# Reading a Predicted Nanobody Interface, Mutation by Mutation

Our target is a C-GCAxxG-C-C family protein from Eubacteriales, and the binder is a nanobody.

Target sequence: MSVHGDEAHRLFYSGYNCAQSVACAFAGDLGLPVETVAQMISGFGAGVGRLREVCGCISGMTFVYGFLRGYGTPDDPQAKTATYAAIQTLADTFRQRSGSIVCKELLGLDTVEITPQSEARTPEYYEKRPCPELVRYAADILEEYLREVPSCNSKAL

Starting design: QVQLQESGGGLVQPGGSLRLSCAASGRILPDAKMSWFRQAPGKEREFVAVAVLGTDITFYADSVQGRFTVSRDDAKNTVYLQMNSLKPEDTAVYYCAIRQFGRNFKPKEYWGQGTQVTVSA

The predicted pose of the binder on its target:
Amino acid sequence: MSVHGDEAHRLFYSGYNCAQSVACAFAGDLGLPVETVAQMISGFGAGVGRLREVCGCISGMTFVYGFLRGYGTPDDPQAKTATYAAIQTLADTFRQRSGSIVCKELLGLDTVEITPQSEARTPEYYEKRPCPELVRYAADILEEYLREVPSCNSKAL
Amino acid sequence: QVQLQESGGGLVQPGGSLRLSCAASGRILPDAKMSWFRQAPGKEREFVAVAVLGTDITFYADSVQGRFTVSRDDAKNTVYLQMNSLKPEDTAVYYCAIRQFGRNFKPKEYWGQGTQVTVSA
Repeated sequence: MSVHGDEAHRLFYSGYNCAQSVACAFAGDLGLPVETVAQMISGFGAGVGRLREVCGCISGMTFVYGFLRGYGTPDDPQAKTATYAAIQTLADTFRQRSGSIVCKELLGLDTVEITPQSEARTPEYYEKRPCPELVRYAADILEEYLREVPSCNSKAL
Repeated sequence: QVQLQESGGGLVQPGGSLRLSCAASGRILPDAKMSWFRQAPGKEREFVAVAVLGTDITFYADSVQGRFTVSRDDAKNTVYLQMNSLKPEDTAVYYCAIRQFGRNFKPKEYWGQGTQVTVSA
């Protein structure tokens, strides 16, 4: 387990959603206030706004990766390909252990009722969900990737 | 296999205190959740408290908040439940449980046999 993994785990138990937990664990690396990162990523929790689609762990890793190493110009197909390849690597690593990158599948939900009302953060909520462990794992994946895989742009990072 | 052994139950007067212990053996993951549940006669088993190993994170049921304290000795794989200001409604069999998610994030759950706590005049 890593420093970022431990922080993502702590953040989830503090009440942050999956996407916030992963992204905010890296707020220091981004040079941004935790509150700013949390606000920007907030809608990606619960599989994108409780739609139970893409897991917030994937969204969080993608957000952090994009800030640190992404491309900001529309006419750079090599940078675009490199970014997507990196995201596929992160998502595949996550999926290989977790079995999925889809929120409803990770939670074992047979059906999804689309409602914006969030669930209360009760002891029962935490007891039955793998999410604290998943956000730790996602942050561990991203930390190792950033350490072991050099940036295409080789900047201050 | 994980095995759990509760101890420390007994008879106590209202307003009294007891300390329950739960010793765990076997392969306990560093981030396992060690919980206390209780079941009164004729009622469903209910959550009491949880400690998340390797952290300072704890949660309590509303009915025990401020009266019960969970603590742990990670070196001994033991969790404690300090029960203060006991009331007759706290009378129940108290169970220790572990819930942990292995390398495949599949839940594994283990239960102790329970220890009786009786609060009566």

Every structure here, and every effect on binding, is computed rather than measured: a model predicts the complex, and we judge each change by how its interface scores.

## First Looks at CDR3, CDR1 and CDR2

The starting design is our first working design, and the first mutant is F59Y/F105L. Against the working design, it is predicted to be worse. F59 is in CDR2 and F105 in CDR3. The model places neither residue reliably on the target, before or after the change, so contacts can't explain the drop. F59Y adds a polar hydroxyl and F105L removes an aromatic ring, but we can't say which mutation matters. The working design stays as it is.

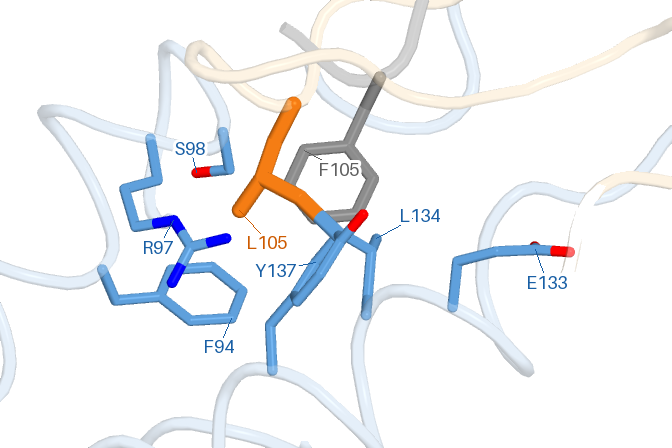
Close-up of F105L, old side chain in gray and new one in orange, with target residues F94, R97, S98, E133, L134 and Y137 in blue. Only one of the repeated predictions is pictured each time, with dashes for its possible hydrogen bonds; the text goes by what most predictions agree on, which may be fewer bonds.

Next comes K33D, in CDR1. It's worth a look, because it is predicted to impair binding to the target. Again there is no trustworthy placement on either side of the change, so we have no contacts to compare. What we know is the chemistry: a positive side chain becomes a negative one. That reversal may be the cost, but this is only an inference. We don't carry K33D forward.

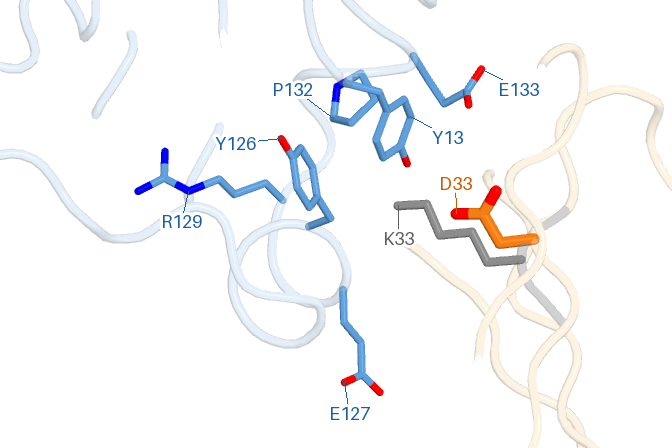
Close-up of K33D, with target residues Y13, Y126, E127, R129, P132 and E133.

The next mutant is I57W, in CDR2. Binding to the target probably improves, and by a large margin. I57 has no dependable position in the model, whereas W57 settles against the target's Y13, T122, P123 and Y126. Tryptophan offers a broad aromatic face, and two tyrosines and a proline are natural partners for it, which is a likely reason for the gain. I57W becomes part of the working design.

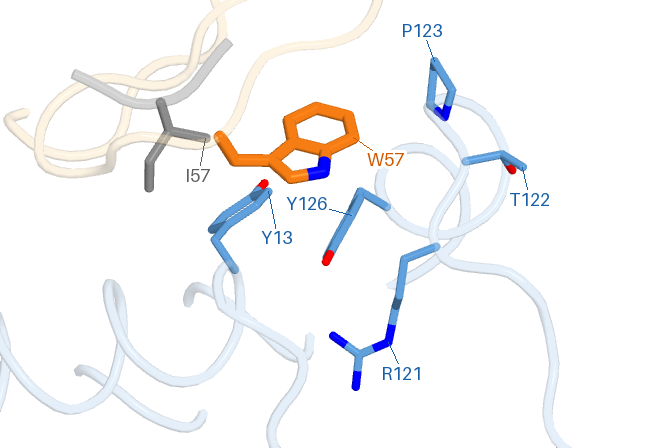
Close-up of I57W, with target residues Y13, R121, T122, P123 and Y126.

## The Aromatic Residues of CDR3 and CDR2

Now that the model commits to a pose, we can see what CDR3 is doing. The mutant is F101D/F105L, and against the working design it is predicted to be far worse. In the working design, F101 lies against the target's R129, P130 and E133, while F105 touches R97, S98, E133, L134 and Y137. With both mutations in, neither contact set survives in a reliable pose. Both phenylalanine rings are gone, and that shared loss may explain the drop, though the pair doesn't tell us how to divide the blame.

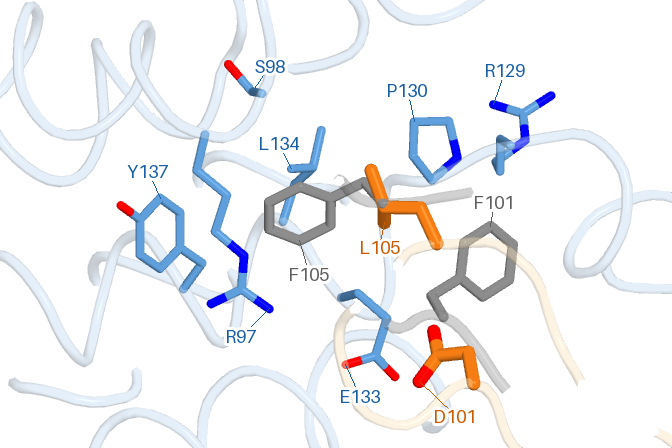
Close-up of F101D and F105L, with target residues R97, S98, R129, P130, E133, L134 and Y137.

The mutant W57L/F101K is worth a look, because it is predicted to impair binding to the target severely. W57 gives up its place against Y13, T122, P123 and Y126, and F101 its place against R129, P130 and E133. Leucine is still greasy but has no ring, and lysine swaps a ring for a charged chain. Losing two aromatic surfaces at once is a reasonable explanation, but the two effects stay tangled. The working design is unchanged.

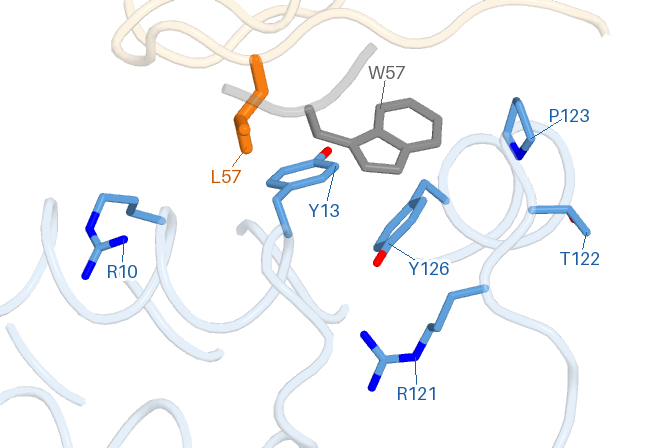
Close-up of W57L, with target residues R10, Y13, R121, T122, P123 and Y126.

For W57G/R103W, binding to the target probably deteriorates, again by a lot. Glycine leaves nothing of the tryptophan side chain. Over in CDR3, R103 uses its own backbone to hydrogen-bond with the target's R97 and also rests against it, even though the two like charges sit close together. After the change, neither position has a pose we can rely on. Losing the bulk at 57 is a plausible cause, but R103W changes too, so neither mutation can be singled out.

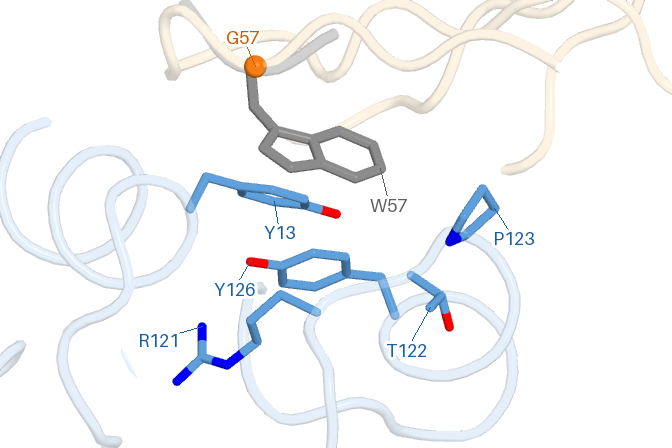
W57G laid onto the earlier design's pose, with target residues Y13, R121, T122, P123 and Y126.

## CDR1, Position 33

Back to position 33, this time with K33N. Against the working design, this mutant is predicted to be far worse. K33 makes only slight contact with the target's Y13, Y126 and E127, and N33 has no dependable placement at all. Such light contacts hardly account for so large a drop. One inference is that the shorter, neutral asparagine gives up the positive charge and reach that suit a site near E127. The working design keeps its lysine.

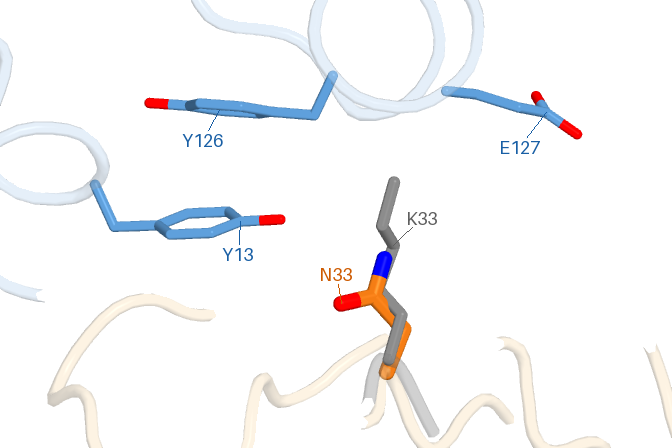
Close-up of K33N, with target residues Y13, Y126 and E127.

At the same position we have K33R. It's worth a look, because it is predicted to improve binding to the target. Where lysine only grazes the surface, R33 hydrogen-bonds to Y13 and to the backbone of Y126 and R129, and forms a salt bridge with E133. Elsewhere, R103 loses its packing against R97. Arginine keeps the positive charge and can make several hydrogen bonds at once, which probably explains the gain. R33 joins the working design.

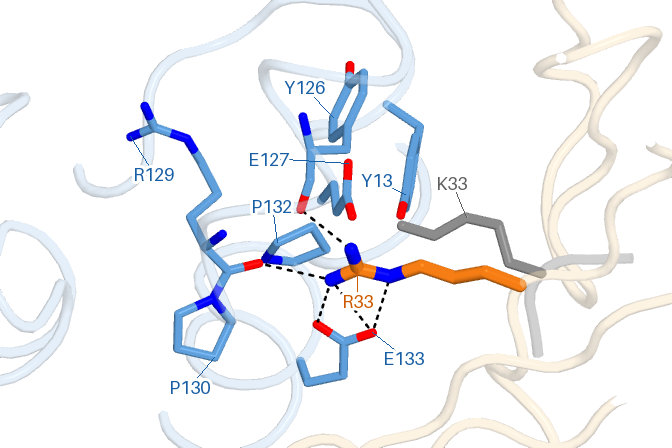
Close-up of K33R, with target residues Y13, Y126, E127, R129, P130, P132 and E133.

## CDR1 Position 30 and CDR3 Position 105

The next mutant is P30Y, in CDR1. Binding to the target probably deteriorates. That's a puzzle, because P30 touches only the target's M1, while Y30 keeps that contact, adds R136 and hydrogen-bonds to R136 as well. On paper the tyrosine does more, so the contacts don't explain the result. It's a useful reminder that a longer contact list doesn't guarantee a better prediction. P30 stays.

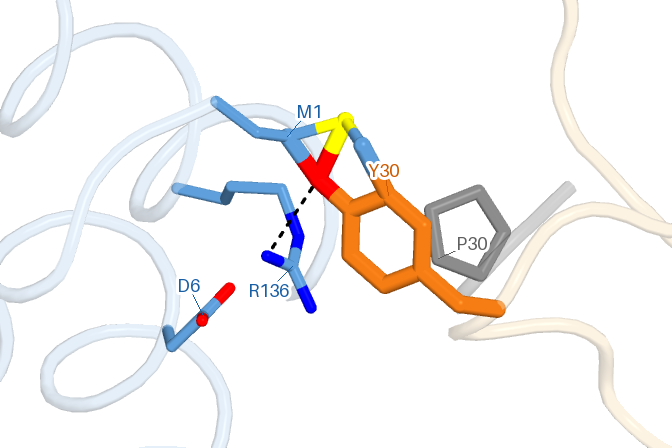
Close-up of P30Y, with target residues M1, D6 and R136.

Over in CDR3, we have F105N on its own. Against the working design, it is predicted to be far worse. F105 rests on R97, S98, E133, L134 and Y137, and with asparagine there that pose is no longer reliable. Asparagine is small and polar, so it can't replace a ring lying against L134 and Y137, and that is the likely reason. This time no second mutation clouds the reading. F105 stays.

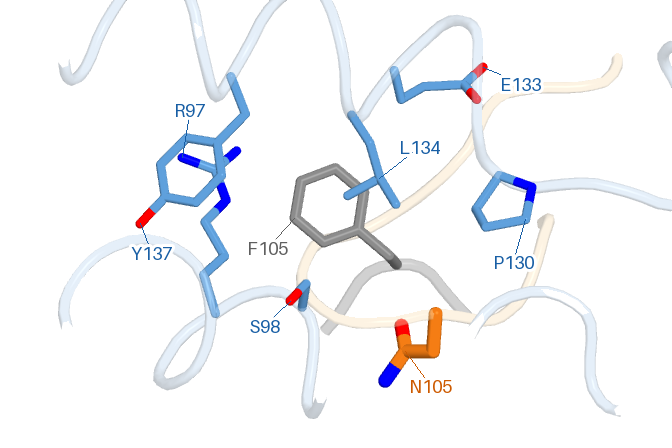
Close-up of F105N, with target residues R97, S98, P130, E133, L134 and Y137.

## CDR1, Positions 30 and 31

D31Y is worth a look, because it is predicted to impair binding to the target, and badly. D31 touches H9 and R136 and forms a salt bridge with R136, though it also sits near the like-charged E133. Y31 gives up the salt bridge, reaches M1, H9 and R136, and hydrogen-bonds to D6. Meanwhile, the binder's P30 loses M1 and its T55 loses Y13. Tyrosine is much larger than aspartate, so crowding may be what costs the neighbors their contacts. The mutation isn't kept.

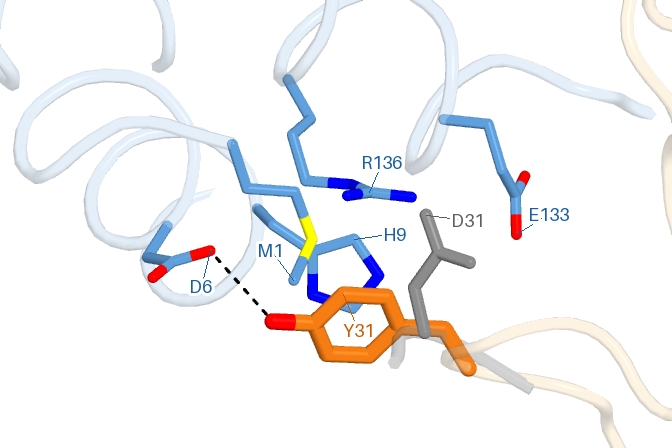
Close-up of D31Y, with target residues M1, D6, H9, E133 and R136.

The next mutant changes both neighbors: P30Y/D31G. Binding to the target probably improves. Y30 now lies against D6, H9 and R136. G31 gives up the salt bridge with R136 and only skims H9, Y13 and E133. Elsewhere in the binder, V50 gains P123, T55 gains H9 and F105 gains P130, while R33 loses its hydrogen bond to Y13. A likely reading is that the tiny glycine leaves room for the tyrosine. P30Y alone is predicted to be worse, so the gain depends on D31G being there too, but D31G hasn't been seen alone. Both mutations go into the working design.

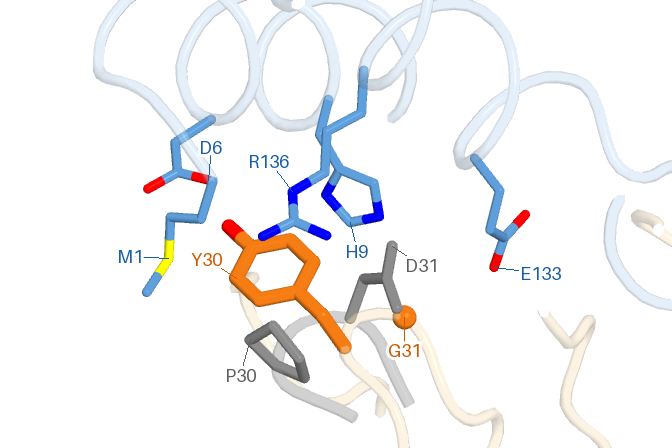
Close-up of P30Y and D31G, with target residues M1, D6, H9, E133 and R136.

With Y30 in place, consider G31A. Against the working design, this mutant is predicted to be far worse. Alanine adds a single methyl group, which now touches H9. Farther along the binder, E109 comes close to the target's E127, two negative charges together. These changes look small beside the size of the drop, and the contacts don't fully explain it. Tight space around position 31 is one possibility. Glycine stays.

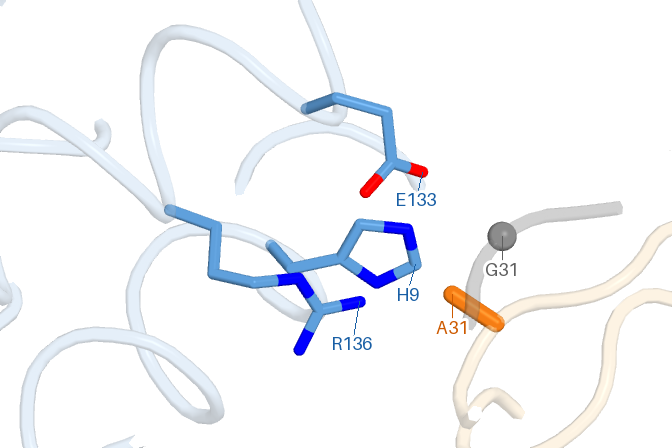
Close-up of G31A, with target residues H9, E133 and R136.

## CDR3 Position 101 and the CDR2 Patch

F101M, in CDR3, is worth a look, because it is predicted to impair binding to the target severely. M101 still touches P130 and E133 but loses R129. The damage spreads: R33 loses its hydrogen bond to the backbone of R129 and its salt bridge with E133, and T55 loses H9. The only gain is F59 reaching T122. Methionine is greasy and fairly long but has no flat ring, and that probably matters here. F101 stays.

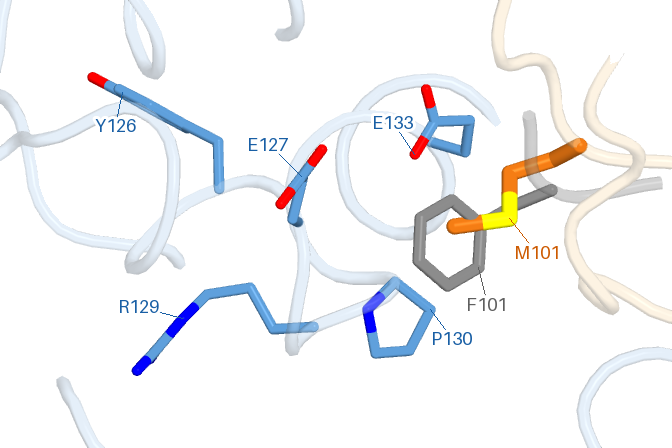
Close-up of F101M, with target residues Y126, E127, R129, P130 and E133.

In CDR2, the mutant is V50N/F59Y. Binding to the target probably deteriorates, and by a wide margin. Both original residues lie against P123, and both replacements still do, with Y59 adding T122. The losses are elsewhere: W57 trades P123 for R121, Y30 loses D6 and T55 loses H9. Both mutations bring polar groups to a greasy patch around P123, a plausible cost. We can't separate the two, and neither is kept.

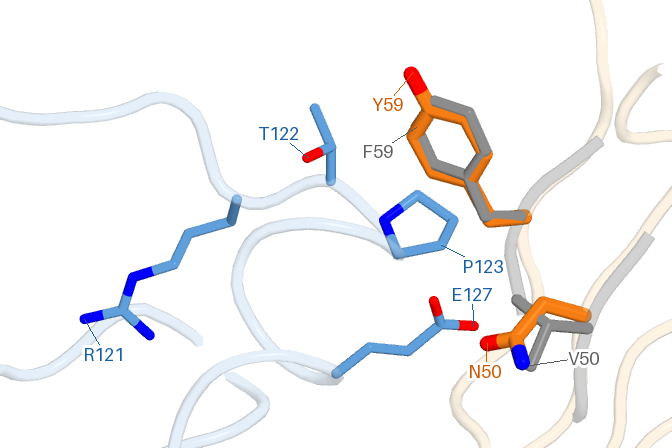
Close-up of V50N and F59Y, with target residues R121, T122, P123 and E127.

## CDR1 and CDR2 Together

R33K puts lysine back at position 33. Against the working design, it is predicted to be far worse. K33 keeps the salt bridge with E133, hydrogen-bonds to Y13 and rests on Y126 and E127. What it loses is the pair of hydrogen bonds to the backbone of Y126 and R129. Y30 also loses D6, and T55 loses H9. Charge alone evidently isn't enough in this model, and arginine's greater capacity for hydrogen bonding is the likely difference. R33 stays.

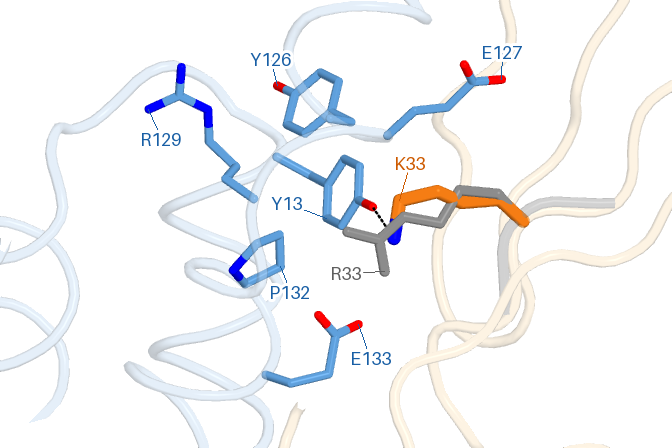
Close-up of R33K, with target residues Y13, Y126, E127, R129, P132 and E133.

The next mutant is F59L, in CDR2. It's worth a look, because it is predicted to impair binding to the target. L59 still touches P123 and even adds T122, but V50 loses P123, Y30 loses D6 and T55 loses H9. Leucine is greasy without being aromatic, so the missing ring may be what the site notices. The working design keeps F59.

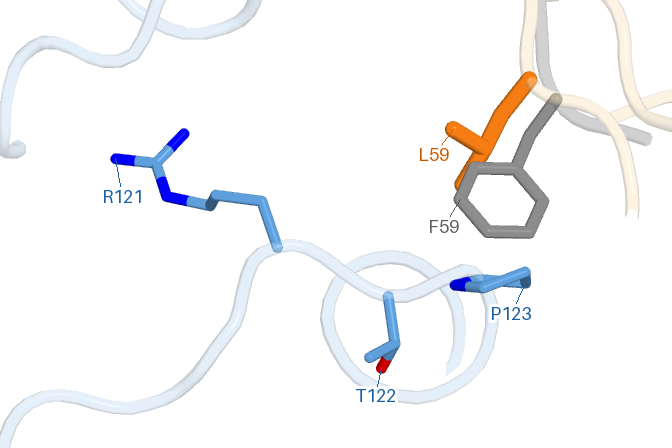
Close-up of F59L, with target residues R121, T122 and P123.

Finally, G31R. Binding to the target probably deteriorates, and sharply. Glycine makes only light contact with H9, Y13 and E133, and arginine at the same spot has no reliable placement. A long, charged side chain where there was none is probably too much for the space. The working design stands.

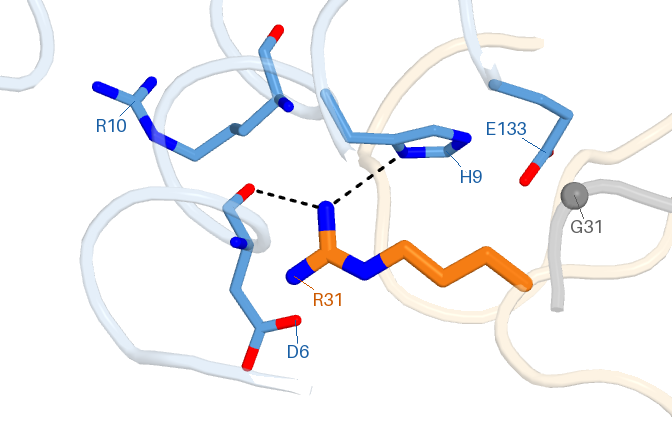
Close-up of G31R, with target residues D6, H9, R10 and E133.

So the best design overall is the start plus I57W, K33R, P30Y and D31G. It is predicted to be far better than the start, with a confident interface.

Final design: QVQLQESGGGLVQPGGSLRLSCAASGRILYGARMSWFRQAPGKEREFVAVAVLGTDWTFYADSVQGRFTVSRDDAKNTVYLQMNSLKPEDTAVYYCAIRQFGRNFKPKEYWGQGTQVTVSA

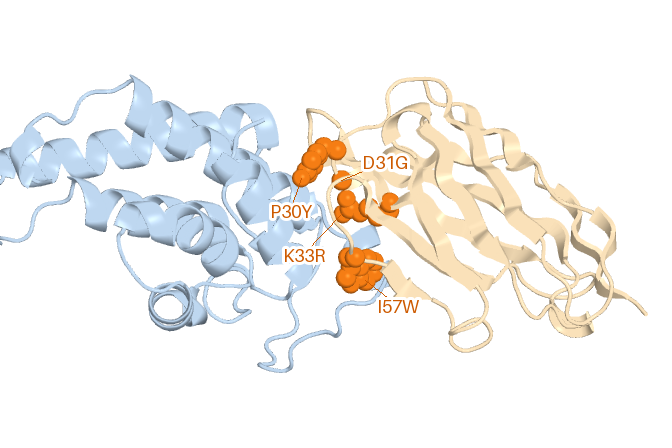
The whole final complex, target in pale blue and binder in pale orange, with the side chains that differ from the start shown as orange spheres.

## What This Target Wants from a Binder

The predictions favor aromatic side chains at four positions. W57 covers Y13, T122, P123 and Y126, and its arrival alone brings a large predicted gain; its replacements by leucine and glycine fare badly, but only alongside other mutations. F101 sits on R129, P130 and E133, where even methionine falls well short. F105 covers R97, S98, P130, E133, L134 and Y137, and asparagine there is costly. F59 sits on P123, where leucine is worse and tyrosine has been seen only in losing pairs.

Position 33 wants arginine specifically, for E133 and the backbone of Y126 and R129. Lysine falls short, and asparagine and aspartate are also predicted to be poor choices. Position 31 favors glycine when Y30 is beside it, with alanine and arginine both much worse. Y30 itself, against D6, H9 and R136, pays off only with that glycine.

Some questions stay open. V50 and the framework's F47 also touch P123, which hints at keeping that patch greasy, but V50N was never seen alone and F47 was never changed. R103W appeared only in a pair. R99, V52 and T55 make contacts too, but none of them has been mutated, so their worth is unknown.

The predictions say to avoid stripping rings from the CDR2 and CDR3 surface, adding bulk at position 31, or giving up the arginine at 33. Whether the final design really binds is for an experiment to say.